Client: The site on this bacterial HicB family protein mixes acidic side chains with oily and aromatic ones. How can a nanobody cover the oily parts without stranding carboxylates away from water?

The target sequence: MKEYKGYTATIEVADDVLHGEIIGIRDVVTFEADSIPELQRAFEDSVDDYLEFCASEGVKPGKSFSGQFIIRTTPDLHRRVHSAAATAGESVNAWVAQILERETVK

The starting nanobody: QVQLAESGGGLVQPGGSLRLSCSASGGFFAARVFGWYRQAPGKQRELVASIEAGFERKTNYADSVKGRFTISRDNVEKRVYLEMNNLKPEDTAVYYCNADIMDKDYWGQGTQVTVSS

Folding the sequences together gives this model.
């Protein structure tokens, strides 16, 4: 799914229908369609509907993407990440963030 | 402000069918649950059917309507339906659309369904 207004969604196929749900917010926002192009349109409509609802009710839209999250991993991987960041002359946060950016760009 | 509107009620003979429709002026995609409730004179409002958001679209029905009523949703038209078949006099009530949107309940004005010969 293409990002829209800072939101992204997960997709599942069920009963010959494409189902989507906006991720990273506490509120539940879902949509569905019969094709990928229709699904992107339904996603964008659901975001606009959600934002309009929040505005009309005087409620701040959900934003669960603070830029901070916790990764639980093995001690060995943690050590290897620390070493790689040090070798690159970067903090662990900076090193990991640039890798995540590279792997999630599209 | 969000408003729910019901339609499709009326007078029908026993064994007949009706389809109720509910529209929402906004927040349709943010509703966690849509439901149909009914209230007969002198009785408490009771859940008739509900449909949850999400991949599984879980539905629930009151035992008294299982096999006769079907709840569904249309995301293109932004409507929720209650198909009522094989109607009985005990189904006579005011039927209300309900939506749980961001932990707040919204209710329609209700539509009268009367099953009588």
């Amino acid at each position: 799914m293409k990002e829209y207004k800072g939101y992204t969604a997960t997709i599942e196929v069920a009963d010959d229908v494409l189902h989507g749900e906006i991720i990273g917010i506490r509120d539940v926002v879902t949509f569905e369609a019969d094709s990928i192009p229709e699904l992107q349109r339904a996603f964008e409509d659901s975001v606009d509907d959600y934002l309009e609802f929040c505005a009309s009710e005087g409620v701040k839209p959900g934003k669960s993407f603070s830029g901070q999250f916790i990764i639980r991993t093995t001690p060995d991987l943690h050590r290897r990440v620390h070493s790689a960041a040090a070798t690159a002359g970067e903090s662990v946060n900076a090193w990991v963030a640039q890798i995540l950016e590279r792997e999630t760009v599209k | 402000q969000v408003q729910l509107a019901e339609s499709g009620g009326g007078l029908v003979q026993p064994g007949g069918s009706l389809r109720l429709s509910c529209s929402a002026s906004g927040g349709f995609f943010a509703a966690r649950v849509f439901g149909w409730y009914r209230q007969a004179p002198g009785k408490q409002r009771e859940l008739v059917a509900s449909i949850e958001a999400g991949f599984e679209r879980k539905t629930n029905y009151a035992d008294s309507v299982k096999g006769r009523f079907t709840i569904s949703r249309d995301n293109v038209e932004k409507r929720v339906y209650l198909e009522m078949n094989n109607l009985k006099p005990e189904d006579t009530a005011v039927y209300y659309c309900n939506a749980d949107i961001m932990d707040k309940d919204y209710w329609g004005q209700g539509t009268q369904v009367t099953v009588s010969s």

Consultant: That is the problem to follow. All structures and outcomes here are computed, not measured. Numbering runs sequentially along each chain, without an antibody scheme. The starting design, our first baseline, has no reliable placement on the target.

Client: What does A53Y do in CDR2?

Consultant: It is predicted to be neutral. With either alanine or the larger tyrosine, the binder finds no settled position.

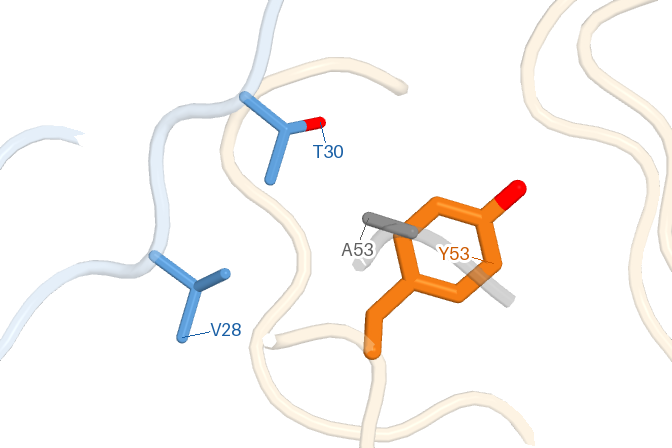
A53Y near target V28 and T30, with the old side chain gray, the new one orange and target residues blue. Dashes in these pictures mark polar contacts in a single prediction; some don't hold up in repeat predictions, and the text doesn't count them.

Client: And nearby F55I?

Consultant: This too is predicted to be neutral. Isoleucine lies against target strand residues E12, A14 and H19, but those contacts bring no advantage, so the baseline stays.

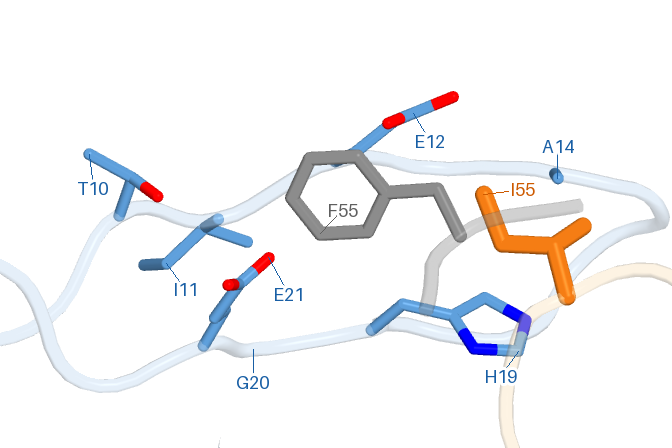
F55I with target E12, A14 and H19.

Client: What about F29H in CDR1?

Consultant: The mutation is computed to be favorable and enters the baseline. The previously unplaced residue now pairs backbone to backbone with target T30, forms another hydrogen bond to that backbone, rests against S46 and D49, and bonds to D49 through its main chain. Histidine can hydrogen bond where phenylalanine's ring cannot, which may suit this polar spot.

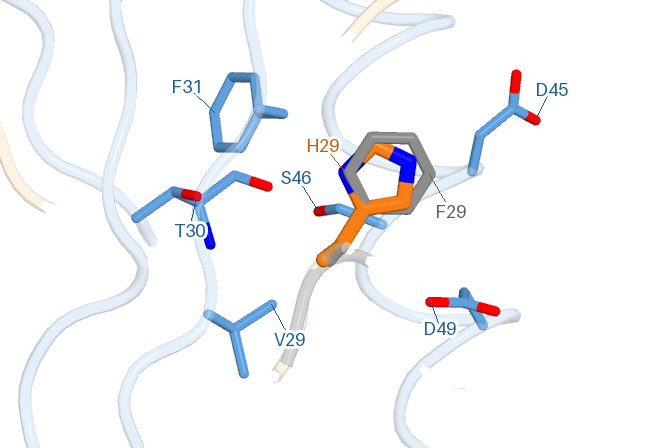
F29H with target T30, F31, S46 and D49.

Client: Suppose R32L in CDR1 comes with M102F in CDR3?

Consultant: The pair is predicted to be strongly deleterious. Binder R32 grazes target V28, and M102 nestles against D27, F53 and C54; after the change, the placement becomes uncertain. A rigid ring may fit worse than flexible methionine, but either mutation could be responsible.

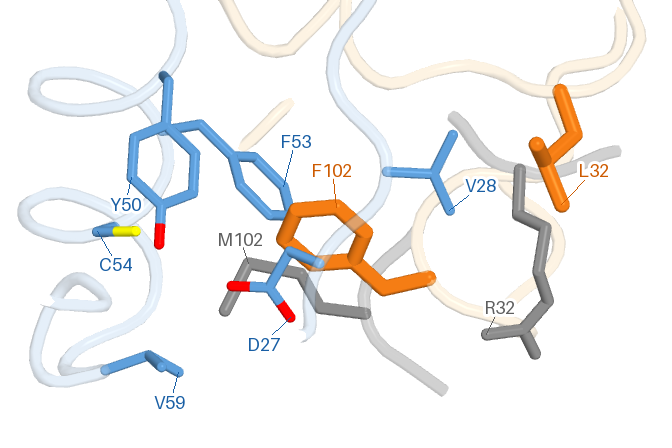
R32L and M102F with target D27, V28, F53 and C54.

Client: And M102D alone?

Consultant: It is computed to be highly unfavorable, again leaving no dependable pose. Aspartate probably fails because it brings a charge against target F53 and C54, close to the already negative D27.

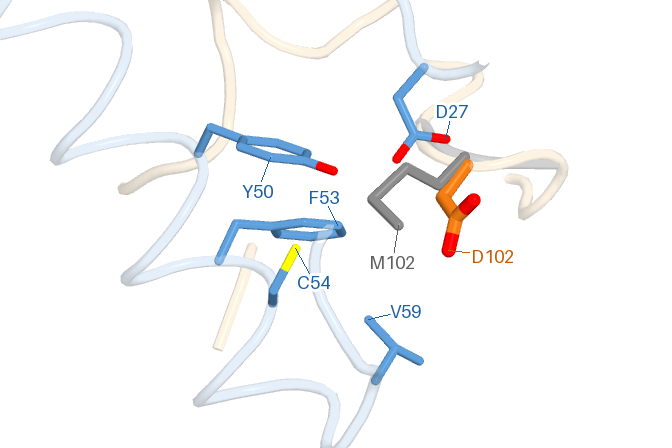
M102D, laid onto the earlier design's pose, with target D27, F53 and C54.

Client: How do I101L and Y106F fare in CDR3?

Consultant: Together they are predicted to be deleterious. Both original residues touch target F53, and Y106 also contacts and hydrogen bonds to E57. The variant cannot be placed reliably. Losing the hydroxyl could matter, as could the altered branching at 101.

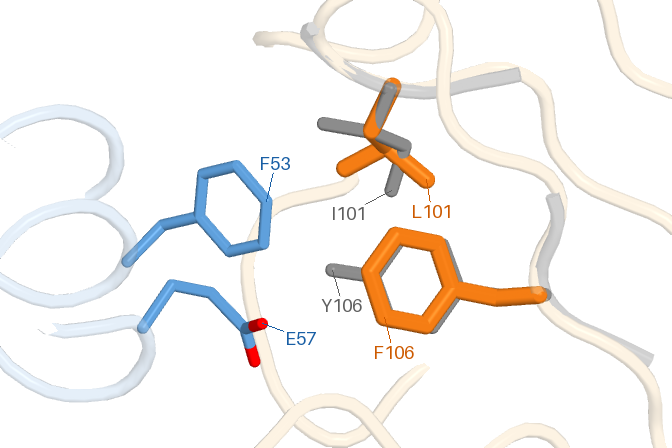
I101L and Y106F with target F53 and E57.

Client: What happens with G26K in CDR1?

Consultant: This one is predicted to be beneficial and is carried forward. Glycine only brushes target D49, whereas lysine reaches along the helix to E52 and S56. Its length and positive charge plausibly suit that acidic surface. Binder F55 also gains contact with A14.

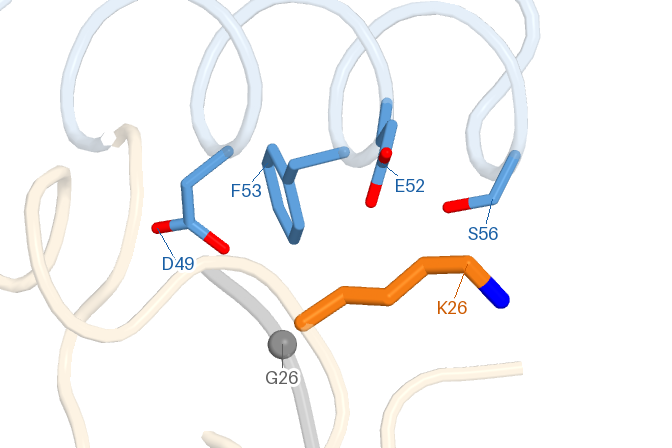
G26K with target D49, E52 and S56.

Client: And F55A with R57K in CDR2?

Consultant: The combination is computed to be favorable, and both join the baseline. Alanine gives up target A14 but retains E12, H19 and a backbone hydrogen bond to H19. Lysine preserves arginine's salt bridge to E32. The contacts do not explain the gain.

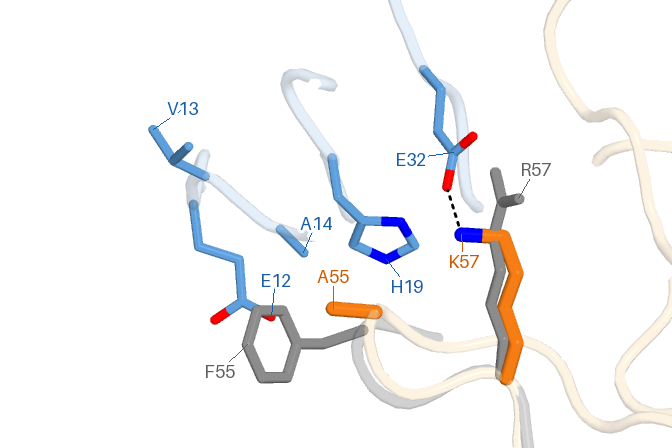
F55A and R57K with target E12, A14, H19 and E32.

Client: What of K26H, A30G and A55N together?

Consultant: They are predicted to be severely deleterious, and the pose is no longer trustworthy. In the baseline, K26 meets target E52, F53 and S56, A30 skims V28, V29, D49 and Y50, and A55 meets E12 and H19. Lost charge or a floppier CDR1 could contribute, but no mutation is isolated.

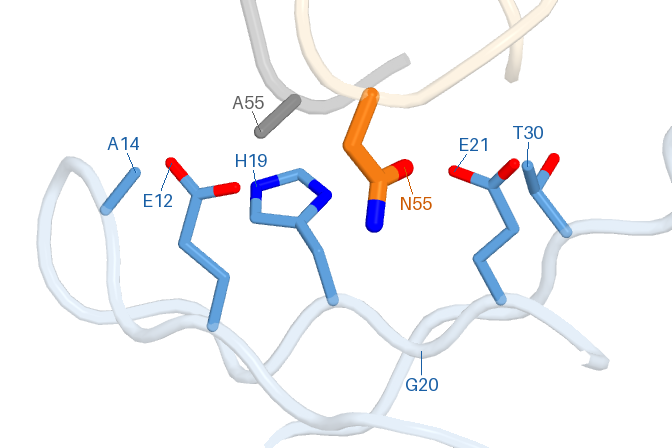
A55N with target E12, A14 and H19.

Client: How about H29V, I101W and Y106V?

Consultant: That set is computed to be very unfavorable. V29 keeps the backbone pairing with target T30, but loses the other hydrogen bonds and the F31 contact. W101 still meets F53, while V106 holds neither F53 nor E57. Binder M102 also loses C54, and a new backbone bond from binder V2 to E57 does not compensate. The blame may be shared.

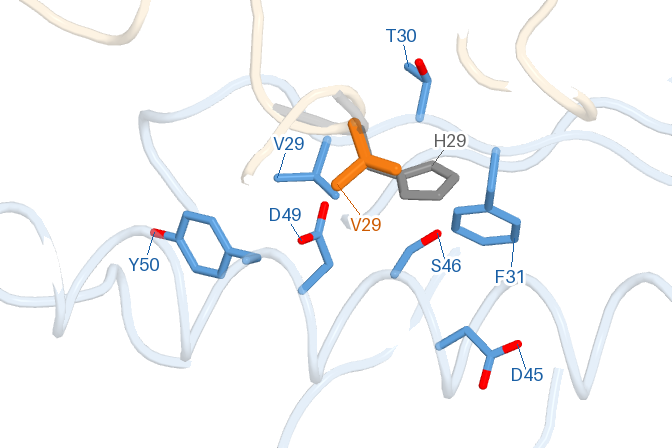
H29V with target T30, F31, S46 and D49.

Client: What does I101M do by itself?

Consultant: It is predicted to be deleterious. Both side chains lean on target F53, so the contacts leave the decline unexplained.

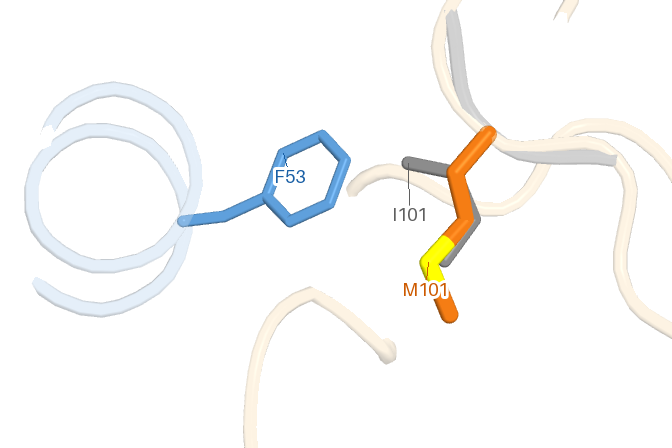
I101M with target F53.

Client: And G27E in CDR1?

Consultant: The change is computed to be strongly unfavorable. Glutamate reaches target F53, but the backbone hydrogen bonds from binder residues 27, 28 and 29 to D49 vanish, and K26 loses S56. D49 makes new contacts with binder K26, H29 and K78 instead. The added bulk and negative charge probably disturb the loop's grip on that carboxylate.

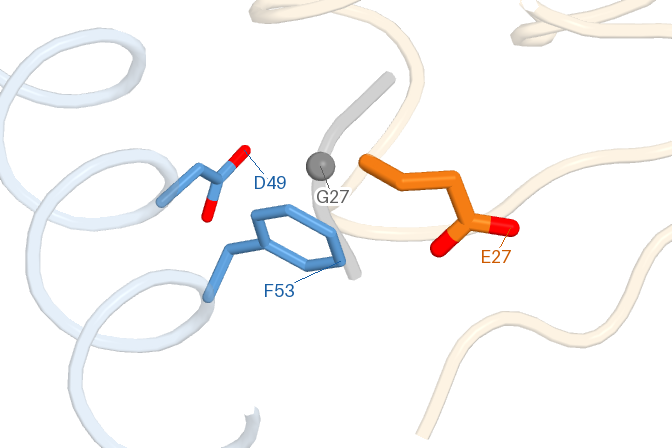
G27E with target D49 and F53.

Client: What about K104R in CDR3?

Consultant: It is predicted to be neutral, so it stays out of the baseline. Lysine has no lasting partner, while arginine forms a salt bridge with target E57, and binder M102 gains Y50. An exposed ion pair may barely repay the water it displaces.

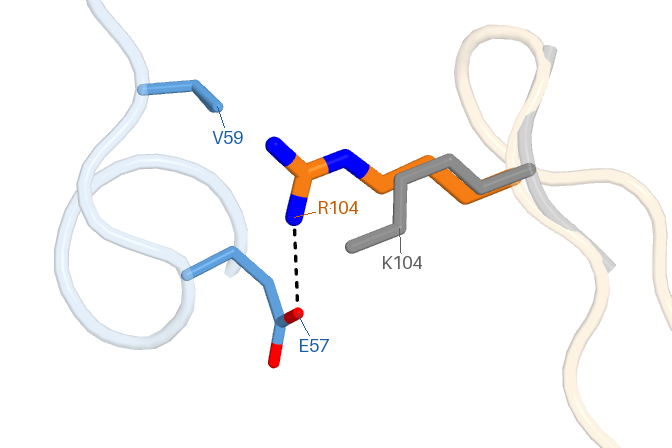
K104R with target E57 and V59.

Client: Suppose A30V is combined with I101M and K104R?

Consultant: The trio is predicted to be beneficial, and all are kept. Valine turns alanine's glancing contacts into packing against target Y50 and F53. M101 stays on F53, R104 engages both the carboxylate and backbone of E57, and binder K26 gains a salt bridge to E52. Since neither companion helps alone, valine is the likely contributor, though it may depend on them.

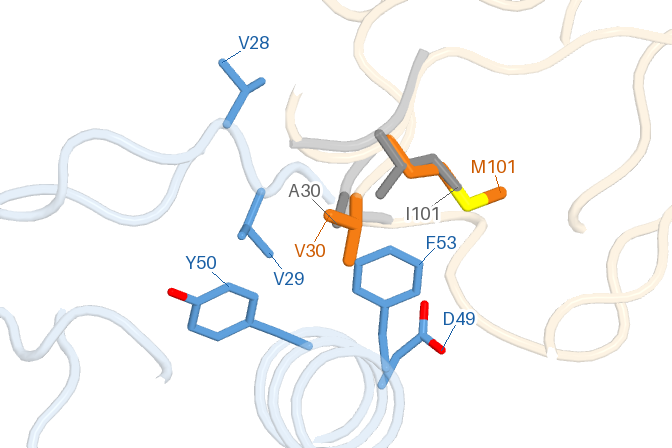
A30V and I101M with target Y50 and F53.

Client: And R32I, A53S and A55S?

Consultant: They are predicted to be neutral as a group, leaving the baseline unchanged. I32 touches target V28 as arginine does. S53 remains at the fringe of H19 and T30, also brushing V28. S55 adds a hydrogen bond to E12, and binder V30 gains V29, without a net benefit.

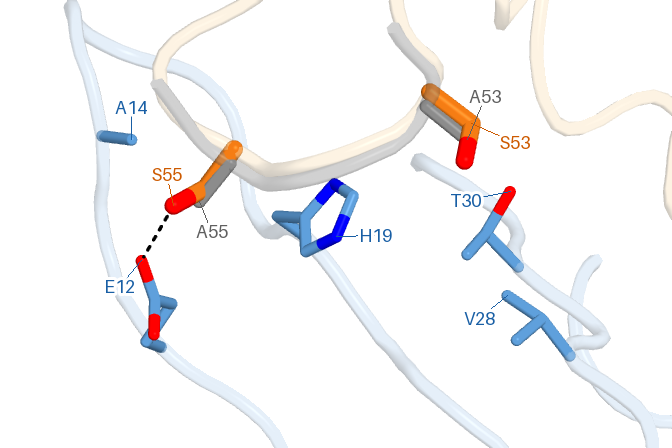
A53S and A55S with target E12, H19, V28 and T30.

Client: How does the trial of R32T, M102N and Y106E turn out?

Consultant: It is computed to be highly unfavorable. T32 keeps target V28. N102 stays by D27 and bonds to V28's backbone, but abandons Y50, F53 and C54. E106 replaces tyrosine's packing and hydrogen bond with a like charge beside E57. Binder K26 loses its E52 salt bridge, and R104 its bond to E57's backbone. Lost hydrophobic cover and repulsion are both plausible causes.

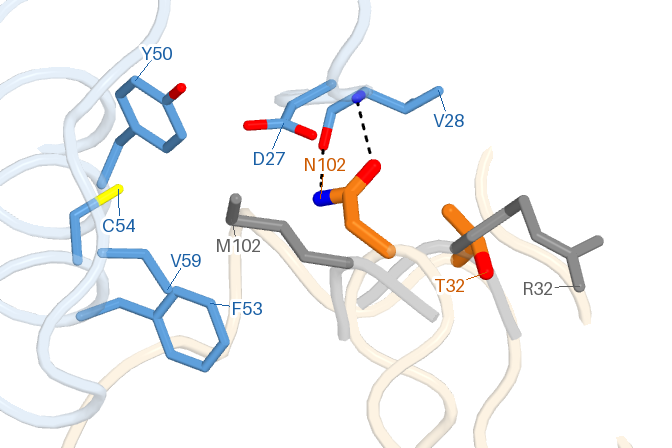
R32T and M102N with target D27, V28, Y50, F53 and C54.

Client: Which design is best overall?

Consultant: The one carrying G26K, F29H, A30V, F55A, R57K, I101M and K104R. Its predicted binding is far better than the start's, with a confidently modelled interface.

Its sequence: QVQLAESGGGLVQPGGSLRLSCSASKGFHVARVFGWYRQAPGKQRELVASIEAGAEKKTNYADSVKGRFTISRDNVEKRVYLEMNNLKPEDTAVYYCNADMMDRDYWGQGTQVTVSS

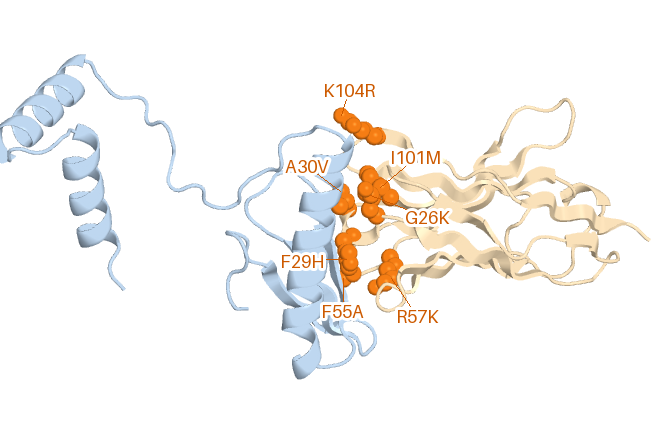
The final complex, with the target pale blue, the binder pale orange and side chains that differ from the start as orange spheres.

Client: So what does this target want from a binder?

Consultant: The predictions favor a CDR1 backbone that pairs with target T30 and hydrogen bonds to D49, with glycine at binder position 27 and histidine at 29. They favor hydrophobic cover over target Y50, F53 and C54, supplied by binder V30, M101, M102 and Y106, whose hydroxyl can also reach E57. Around that patch, binder K26, K57 and R104 offer positive charges to target E52, E32 and E57, although an extra salt bridge alone need not help. Small side chains suffice at 55, and 32 and 53 appear to allow some variation. The predictions argue against acids at 27 or 102 and, less directly, against a short polar residue at 102 or replacing the tyrosine at 106.